Interviewer: An arginine lies on a strand of this target, Asgard group translation initiation factor 1A, and the starting nanobody holds it through backbone hydrogen bonds.

The target sequence is: MSPRRKDSSETETFRVRTPRRQDGEIFGIIIQMLGHDRVRVRCEDEEIRVGRIPGRMKKRVWMRVGDTVLVVPWAFQSDEKCDVVWRYRNNEIEWLKSRGILKMF

The starting binder is: QVQLQESGGGLVQAGGSLRLSCVASGRSFSDSVLVWFRQAPGKERKFVAAITGTLTFYAESVKGRFTISRDNAKNTVHLQMNSLKPEDTAVYYCHSLPNGDDGHYWGKGTQVTVSS

Co-folded model of the target and the binder:
């Protein structure tokens, strides 16, 4: 008789957002703060993009050089521009690496 | 306007070392992100390393073997490449990303060839 632990409930207070690949989400690392709600991001697909920080994130989330983020490349100028959609904390990054979801780039 | 000139490439045996340099003219590097890329023939360019102020970033494939540094007095960025492997063979490009979203600057490249 297995313990009464269902599929995944034992970690419900610690949830890590994963990339929605069908929506174009990819990992990135902030390499430069550009001011005016923009950052430069080294992305896992080898591109370096200017990322736009939406107003809701600017007010709630501090970002700095070295942070791991999720970004979505724009439909036009997709090699050059993206939107920042998430910023990871260090324990979330460790979780992603341990599950093979974040591979070093 | 910035002009970038790489140097220090050449032919080296596997396990050897090279030091690449990139010198800017026309404008200081001081508030730019400086990046090394490399491109093997027929392949897309790949990120190698970047330096932003005092922080450095490396592609996983070169971490521990390559070191990026800058000399602001000489307006120069360096790439020290140790423990070279044949897979490191490529043209290495210096790339400058100014503060702001103005244009990018690329050097002309320097060939690195690592023989077995």
């Amino acid at each position: 008789m297995s313990p009464r632990r269902k599929d995944s409930s034992e970690t419900e207070t610690f949830r890590v957002r994963t990339p929605r690949r069908q929506d174009g989400e990819i990992f990135g690392i902030i390499i430069q703060m550009l001011g005016h709600d923009r950052v430069r991001v080294r992305c896992e697909d080898e591109e370096i993009r200017v990322g736009r920080i939406p107003g809701r994130m600017k007010k709630r989330v501090w970002m700095r050089v070295g942070d791991t983020v999720l970004v979505v490349p724009w439909a036009f100028q997709s090699d050059e521009k993206c939107d920042v959609v998430w910023r990871y904390r260090n324990n979330e990054i460790e979780w992603l690496k341990s599950r093979g979801i974040l591979k070093m780039f | 306007q910035v002009q970038l000139q790489e140097s220090g490439g050449g032919l080296v045996q596997a396990g050897g070392s090279l030091r690449l340099s990139c010198v800017a003219s026309g404008r200081s590097f001081s508030d730019s992100v400086l990046v090394w890329f490399r491109q093997a023939p027929g392949k897309e360019r790949k990120f190698v390393a970047a330096i932003t102020g005092t922080l450095t970033f490396y592609a996983e494939s070169v971490k521990g073997r390559f070191t990026i540094s800058r000399d602001n007095a000489k307006n120069t960025v360096h790439l020290q490449m140790n423990s070279l492997k044949p897979e490191d063979t490529a043209v290495y490009y210096c790339h400058s990303l100014p503060n702001g979203d103005d244009g990018h600057y690329w050097g002309k490249g320097t060939q690195v060839t690592v023989s077995s």

Numbering runs sequentially along each chain, not by an antibody scheme. What surrounds that arginine?

Designer: It is the target's Arg40, held by the binder's CDR3, which also forms a salt bridge with target Arg38. The binder's Val35, Phe37, Phe47 and Leu97 rest against target Ile48, while CDR2 covers target Ile29, Ile31 and Val65. All structures and effects on binding here are computed, not measured.

Interviewer: What does D102E do in CDR3?

Designer: It ranks better and becomes the running best. Glutamate carries the same charge on a longer side chain, but neither residue keeps a steady hold on the target, so the contacts don't explain the gain.

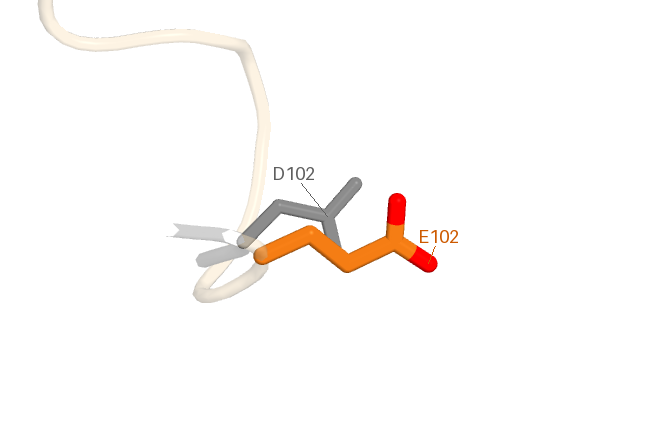
D102E, with no target residue near enough to draw; close-ups show old side chains in gray, new ones in orange and target residues in blue. Here and below, any dashes link polar atoms that lie close in one sampled model; the text goes by what most predictions agree on, which may be fewer bonds.

Interviewer: And G103K, next door?

Designer: It is predicted to be very damaging, so Gly103 stays. The glycine has no lasting target contact, and the mutant cannot be placed reliably. This version of the loop may need glycine's flexibility.

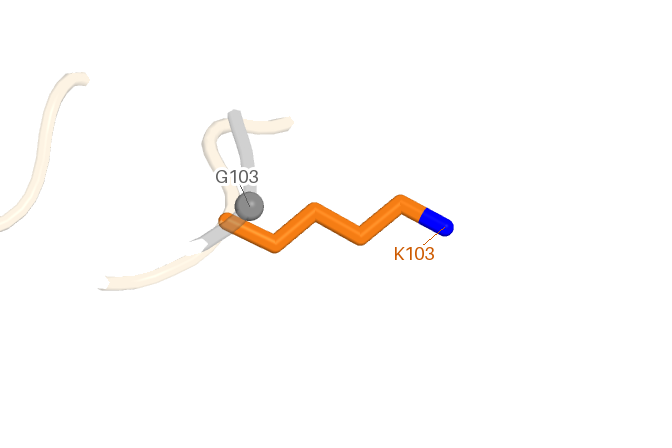
G103K, overlaid on the earlier pose.

Interviewer: What if N99Q, also in CDR3, accompanies G103K?

Designer: The pair ranks far worse and is dropped. The binder's Asn99 only grazes target Gln32 and Leu34, whereas the longer glutamine hydrogen-bonds to the backbone of target Met33. Lys103 finds no partner, and the new bond does not rescue the mutant.

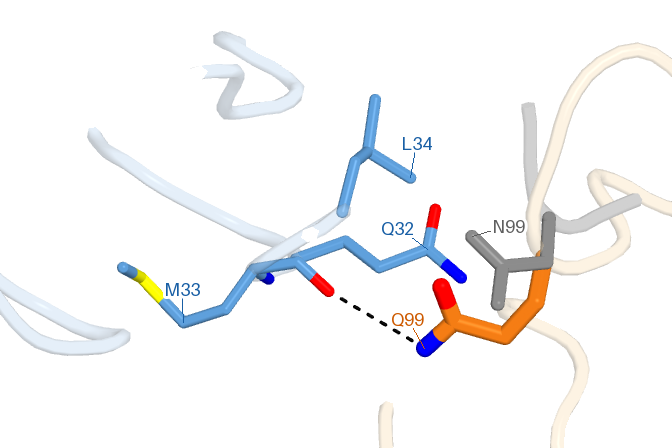
N99Q beside target Gln32, Met33 and Leu34.

Interviewer: How about F29I in CDR1 with L55K in CDR2?

Designer: This mutant is predicted to bind much worse. In the running best, Phe29 makes no steady target contact and Leu55 leans on target Val65. The mutant has no dependable docking position, and it cannot separate the two mutations.

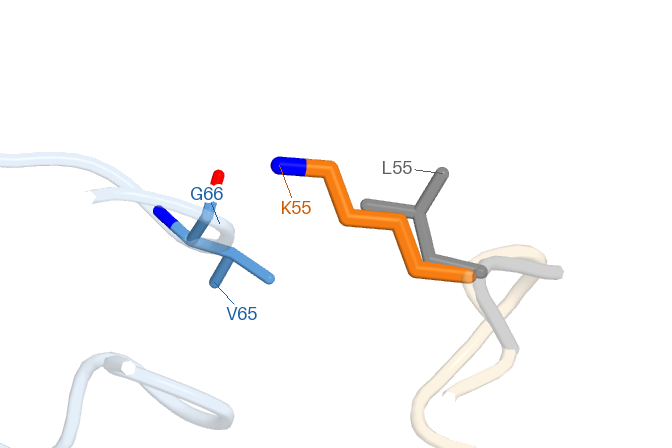
L55K, overlaid on the earlier pose near target Val65 and Gly66.

Interviewer: And L55K alone?

Designer: It also ranks far worse, again with an uncertain pose, so this mutation suffices for the loss. A charged lysine is probably a poor substitute for leucine against the nonpolar target Val65. Leu55 stays.

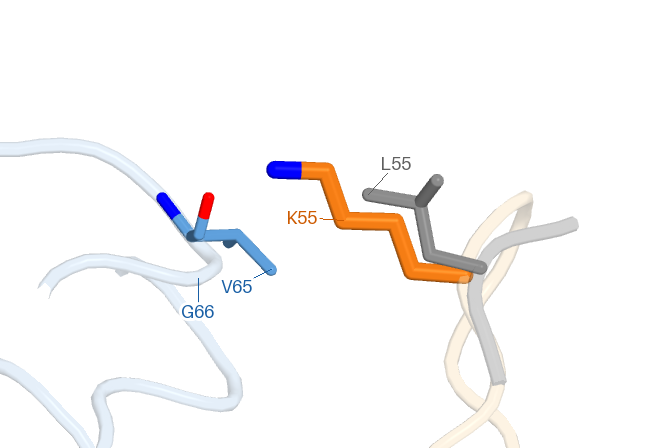
L55K alone, overlaid on the earlier pose near target Val65 and Gly66.

Interviewer: What comes of F57W in CDR2?

Designer: It is predicted to destabilize the complex severely. The binder's Phe57 nestles against target Ile29, Ile31 and Val65, while the tryptophan mutant has no trustworthy pose. The larger ring may not fit that hydrophobic patch.

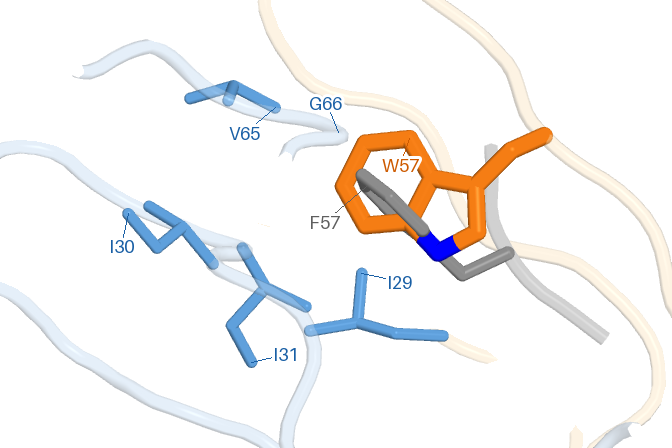
F57W near target Ile29, Ile31 and Val65.

Interviewer: What about L34M in CDR1 with T52N in CDR2?

Designer: Together they rank far better and give the new running best. The binder's Asn52 hydrogen-bonds to the backbone of target Ile31, as threonine does, and neither leucine nor methionine at binder position 34 holds the target. Framework Glu60 gains contact with target Phe105. A subtle repositioning is plausible, but neither mutation can take the credit alone.

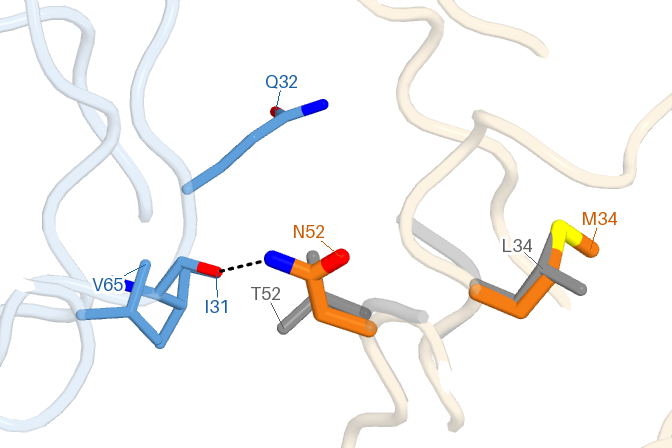
T52N and L34M, with target Ile31, Gln32 and Val65.

Interviewer: How do D31W and V33T fare in CDR1?

Designer: They are predicted to bind far worse and are not kept. Binder Asp31 brushes target Gln32, but tryptophan makes no steady contact. Thr33 lies against that glutamine as valine does, and adds a hydrogen bond to the target's Ile31 backbone. However, binder Val35 leaves target Ile48, and binder Lys46 and Phe47 lose target Glu46, which may outweigh the gains.

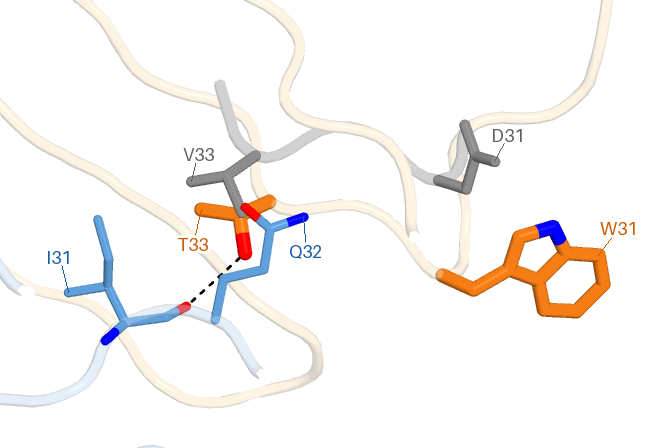
V33T and D31W, with target Ile31 and Gln32.

Interviewer: And D31N with P98V in CDR3?

Designer: That combination ranks far worse, and its placement is unreliable. It removes a charge that only skims target Gln32, and a proline whose backbone bonds to target Arg40. Proline's rigidity may shape the loop, though the pair leaves that unproven.

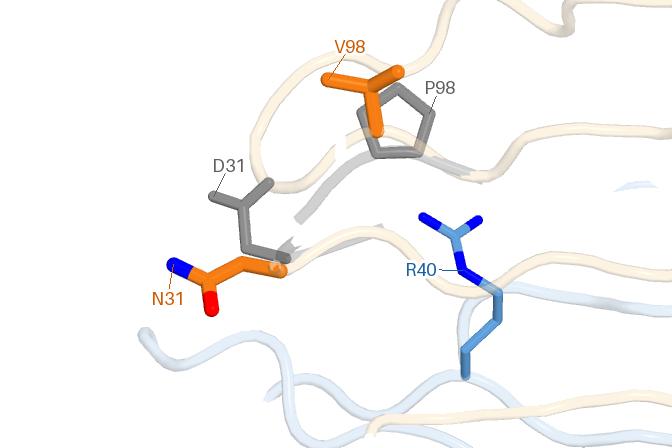
P98V and D31N, overlaid on the earlier pose near target Arg40.

Interviewer: What happens with F57Y?

Designer: The prediction is a heavy destabilization of the complex. Phenylalanine's fit against target Ile29, Ile31 and Val65 gives way to an uncertain pose. Tyrosine adds only a hydroxyl, so the patch seems to lack either room or a polar partner for it.

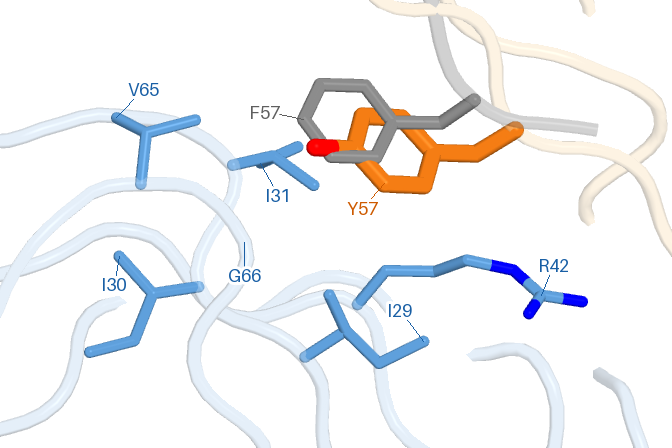
F57Y near target Ile29, Ile31, Arg42 and Val65.

Interviewer: What about S32D and V33A in CDR1?

Designer: They are predicted to be strongly damaging. Binder position 32 stays out of steady contact, and the smaller Ala33 scarcely reaches target Gln32, where valine packs. The framework loses contacts with target Glu46 and Met104, and binder Glu44 approaches target Glu47, a likely repulsion. The running best stands.

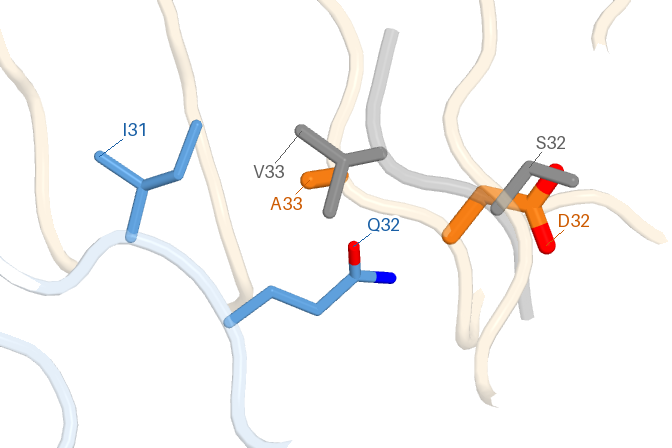
V33A and S32D, with target Ile31 and Gln32.

Interviewer: And F57L?

Designer: Leucine ranks far worse. It still meets target Ile29 but lets go of Ile31 and Val65, and the binder's framework loses contacts with target Ile48 and Glu46. Taken with tryptophan and tyrosine, this suggests the patch needs phenylalanine's shape as well as its hydrophobicity.

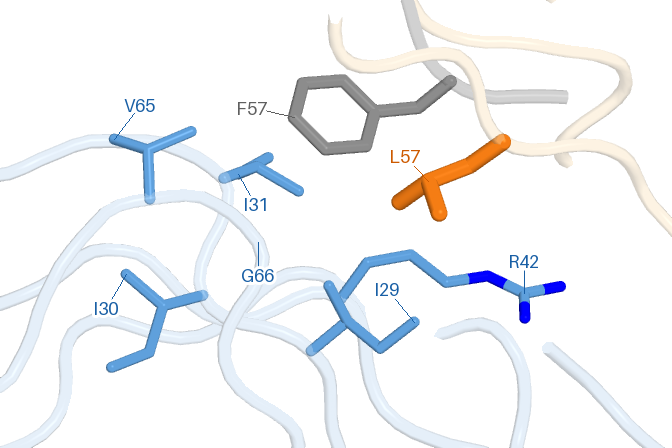
F57L near target Ile29, Ile31 and Val65.

Interviewer: What does G103K do now, with Met34 and Asn52 in the binder?

Designer: Here it is predicted to be advantageous, and it joins the running best. Unlike the glycine, Lys103 bonds to target Arg40 through its backbone. The binder's Gly100 gives up its bond to that arginine and Asp101 gains one, while the salt bridge to target Arg38 passes from Asp101 to Glu102. Binder Leu97 also gains a backbone bond to target Gln32. The same mutation ranks far worse without L34M and T52N, so that pair apparently lets CDR3 settle differently.

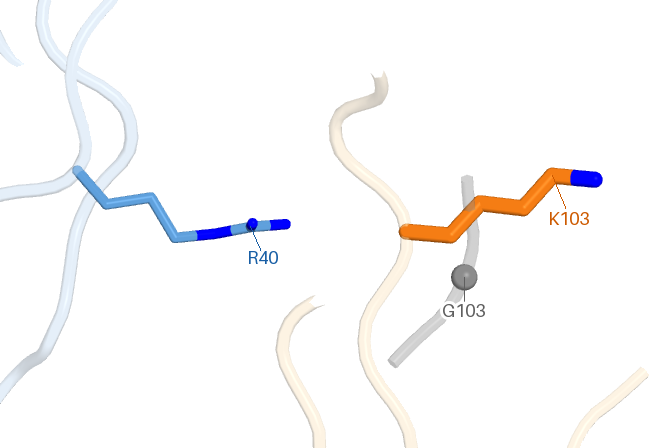
G103K beside target Arg40.

Interviewer: How does A59W in CDR2 do with E102D?

Designer: The mutant is predicted to bind much worse. By now the binder's Glu102 forms salt bridges with target Arg38 and Lys81, bonds to Arg40 through its backbone and touches Val50. The shorter aspartate keeps none of this. Binder Ala59 hardly reaches target Arg42 and Phe105, whereas tryptophan presses on target Glu44, Glu46 and Phe105. Binder Leu97 also leaves target Ile48. Either mutation could be responsible, and both are dropped.

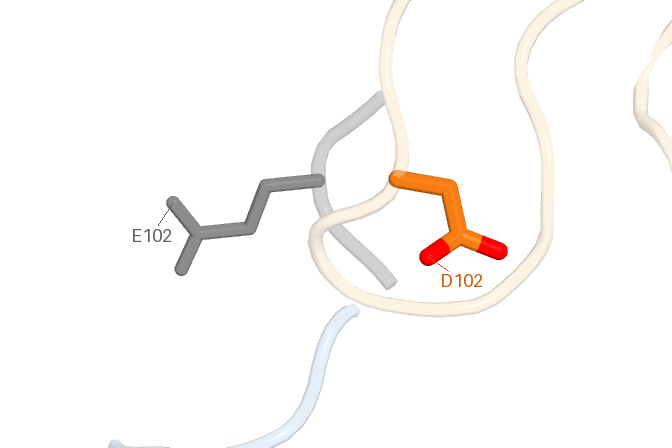
E102D, with the old binder overlaid on the new pose.

Interviewer: And A59W with N99Y?

Designer: This pair ranks far worse too. The tryptophan makes the same contacts, and Tyr99 lies on target Leu34, where asparagine only brushes target Gln32 and Met33. But binder Pro98 loses its backbone bonds to target Gln32 and Arg40, and binder Glu44 nears the like charge of target Glu47. Both Trp59 mutants show that approach and lose Pro98's bond to the arginine, hinting that the bulky ring displaces the binder.

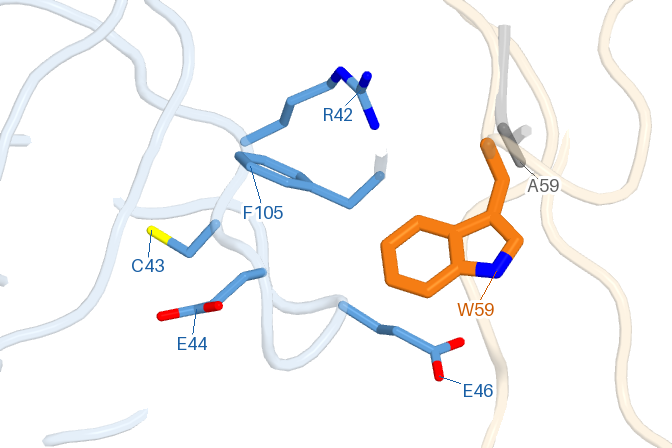
A59W near target Arg42, Glu44, Glu46 and Phe105.

Interviewer: What about L97Q in CDR3?

Designer: It is predicted to destabilize the complex greatly, leaving no reliable pose. The binder's Leu97 sits against target Ile48 and Arg40, with its backbone bonded to Gln32. A polar amide probably suits that greasy contact poorly, so leucine stays.

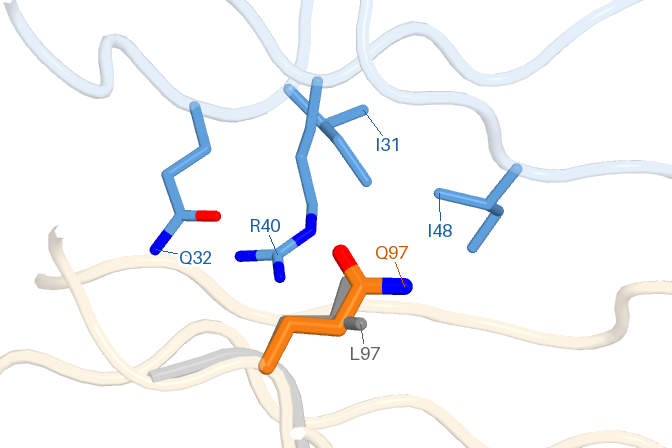
L97Q, overlaid on the earlier pose near target Gln32, Arg40 and Ile48.

Interviewer: And Y58M in CDR2?

Designer: It is predicted to be tolerated, ranking about the same, so Tyr58 remains. The tyrosine has a backbone bond to target Arg42, while methionine only grazes target Arg42 and Phe105. Binder Glu102 gains packing against target Arg38. The aromatic ring appears dispensable.

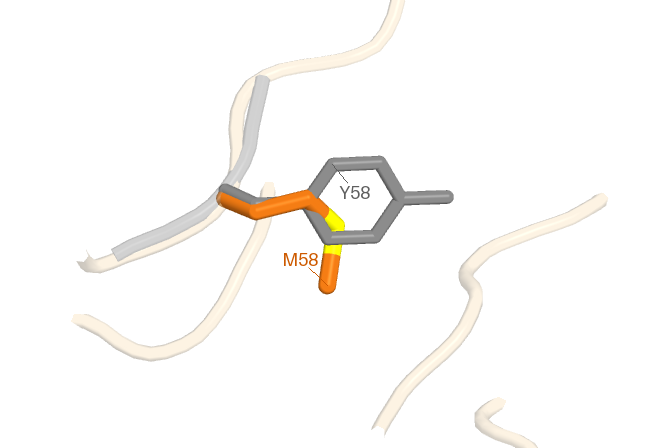
Y58M, with no target residue near enough to draw.

Interviewer: What do P98M and K103M do together?

Designer: They rank far worse. The binder's Met98 keeps proline's backbone bond to target Gln32 but not the one to Arg40, and Met103 loses lysine's bond to that arginine. Binder Glu102 also releases target Arg40, Val50 and Lys81. The loop seems to lose its seating, though the blame cannot be divided.

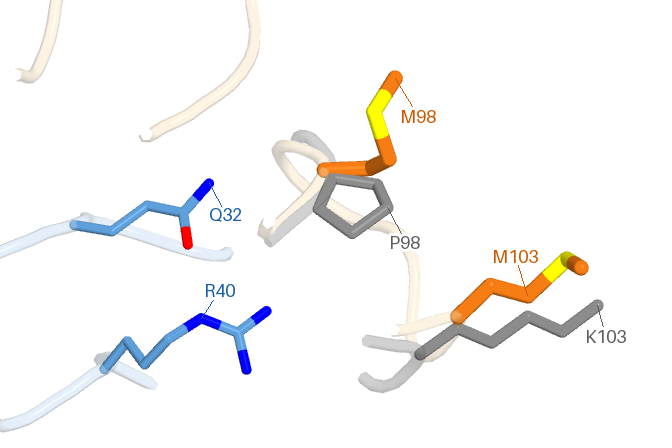
P98M and K103M, with target Gln32 and Arg40.

Interviewer: And K103V?

Designer: Valine is predicted to bind worse, so lysine stays. The backbone bond from binder position 103 to target Arg40 disappears, as do Asp101's bond to that arginine, Pro98's to target Gln32 and Glu102's salt bridge to target Arg38. In this background, lysine may support a loop shape that glycine and the nonpolar replacements do not.

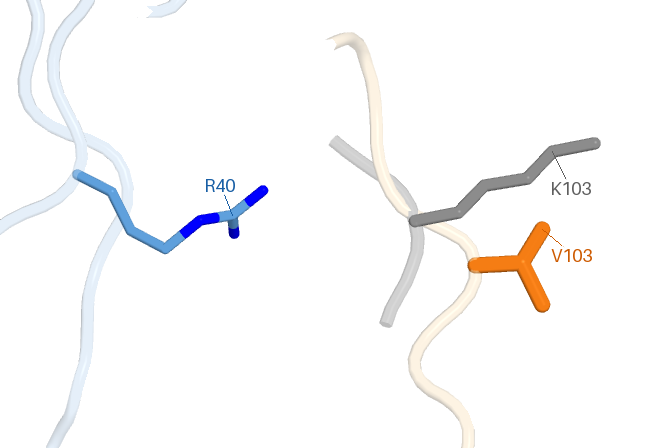
K103V beside target Arg40.

Interviewer: Which design comes out best overall?

Designer: The one carrying L34M, T52N, D102E and G103K. It ranks far better than the start, and its predicted interface is confident.

Its sequence is: QVQLQESGGGLVQAGGSLRLSCVASGRSFSDSVMVWFRQAPGKERKFVAAINGTLTFYAESVKGRFTISRDNAKNTVHLQMNSLKPEDTAVYYCHSLPNGDEKHYWGKGTQVTVSS

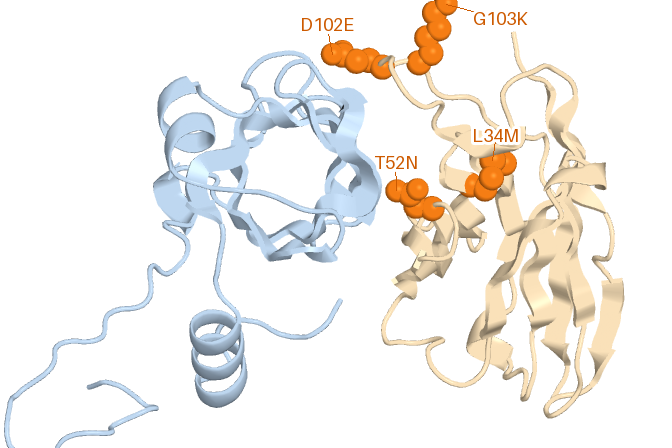
The final complex, with the target pale blue, the binder pale orange and side chains that differ from the start as orange spheres.

Interviewer: What does this target want from a binder?

Designer: The predictions favor closely fitted nonpolar side chains: the binder's Phe57 on target Ile29, Ile31 and Val65, Leu55 on that same valine, and Leu97 on target Ile48 alongside Val35, Phe37 and Phe47. They favor a CDR3 that presents its backbone to target Arg40 and Gln32, retaining Pro98 and extending Glu102 toward target Arg38 and Lys81. Binder Met34 and Asn52 help as a pair, and Lys103 helps only in their company.

They disfavor lysine at binder position 55, glutamine at 97, and larger, smaller or more polar replacements for Phe57. With less certainty, they discourage tryptophan at 59, changes to Val33, and poses that bring binder Glu44 near target Glu47. A new local contact tends not to pay when the framework or CDR3 loses its hold elsewhere.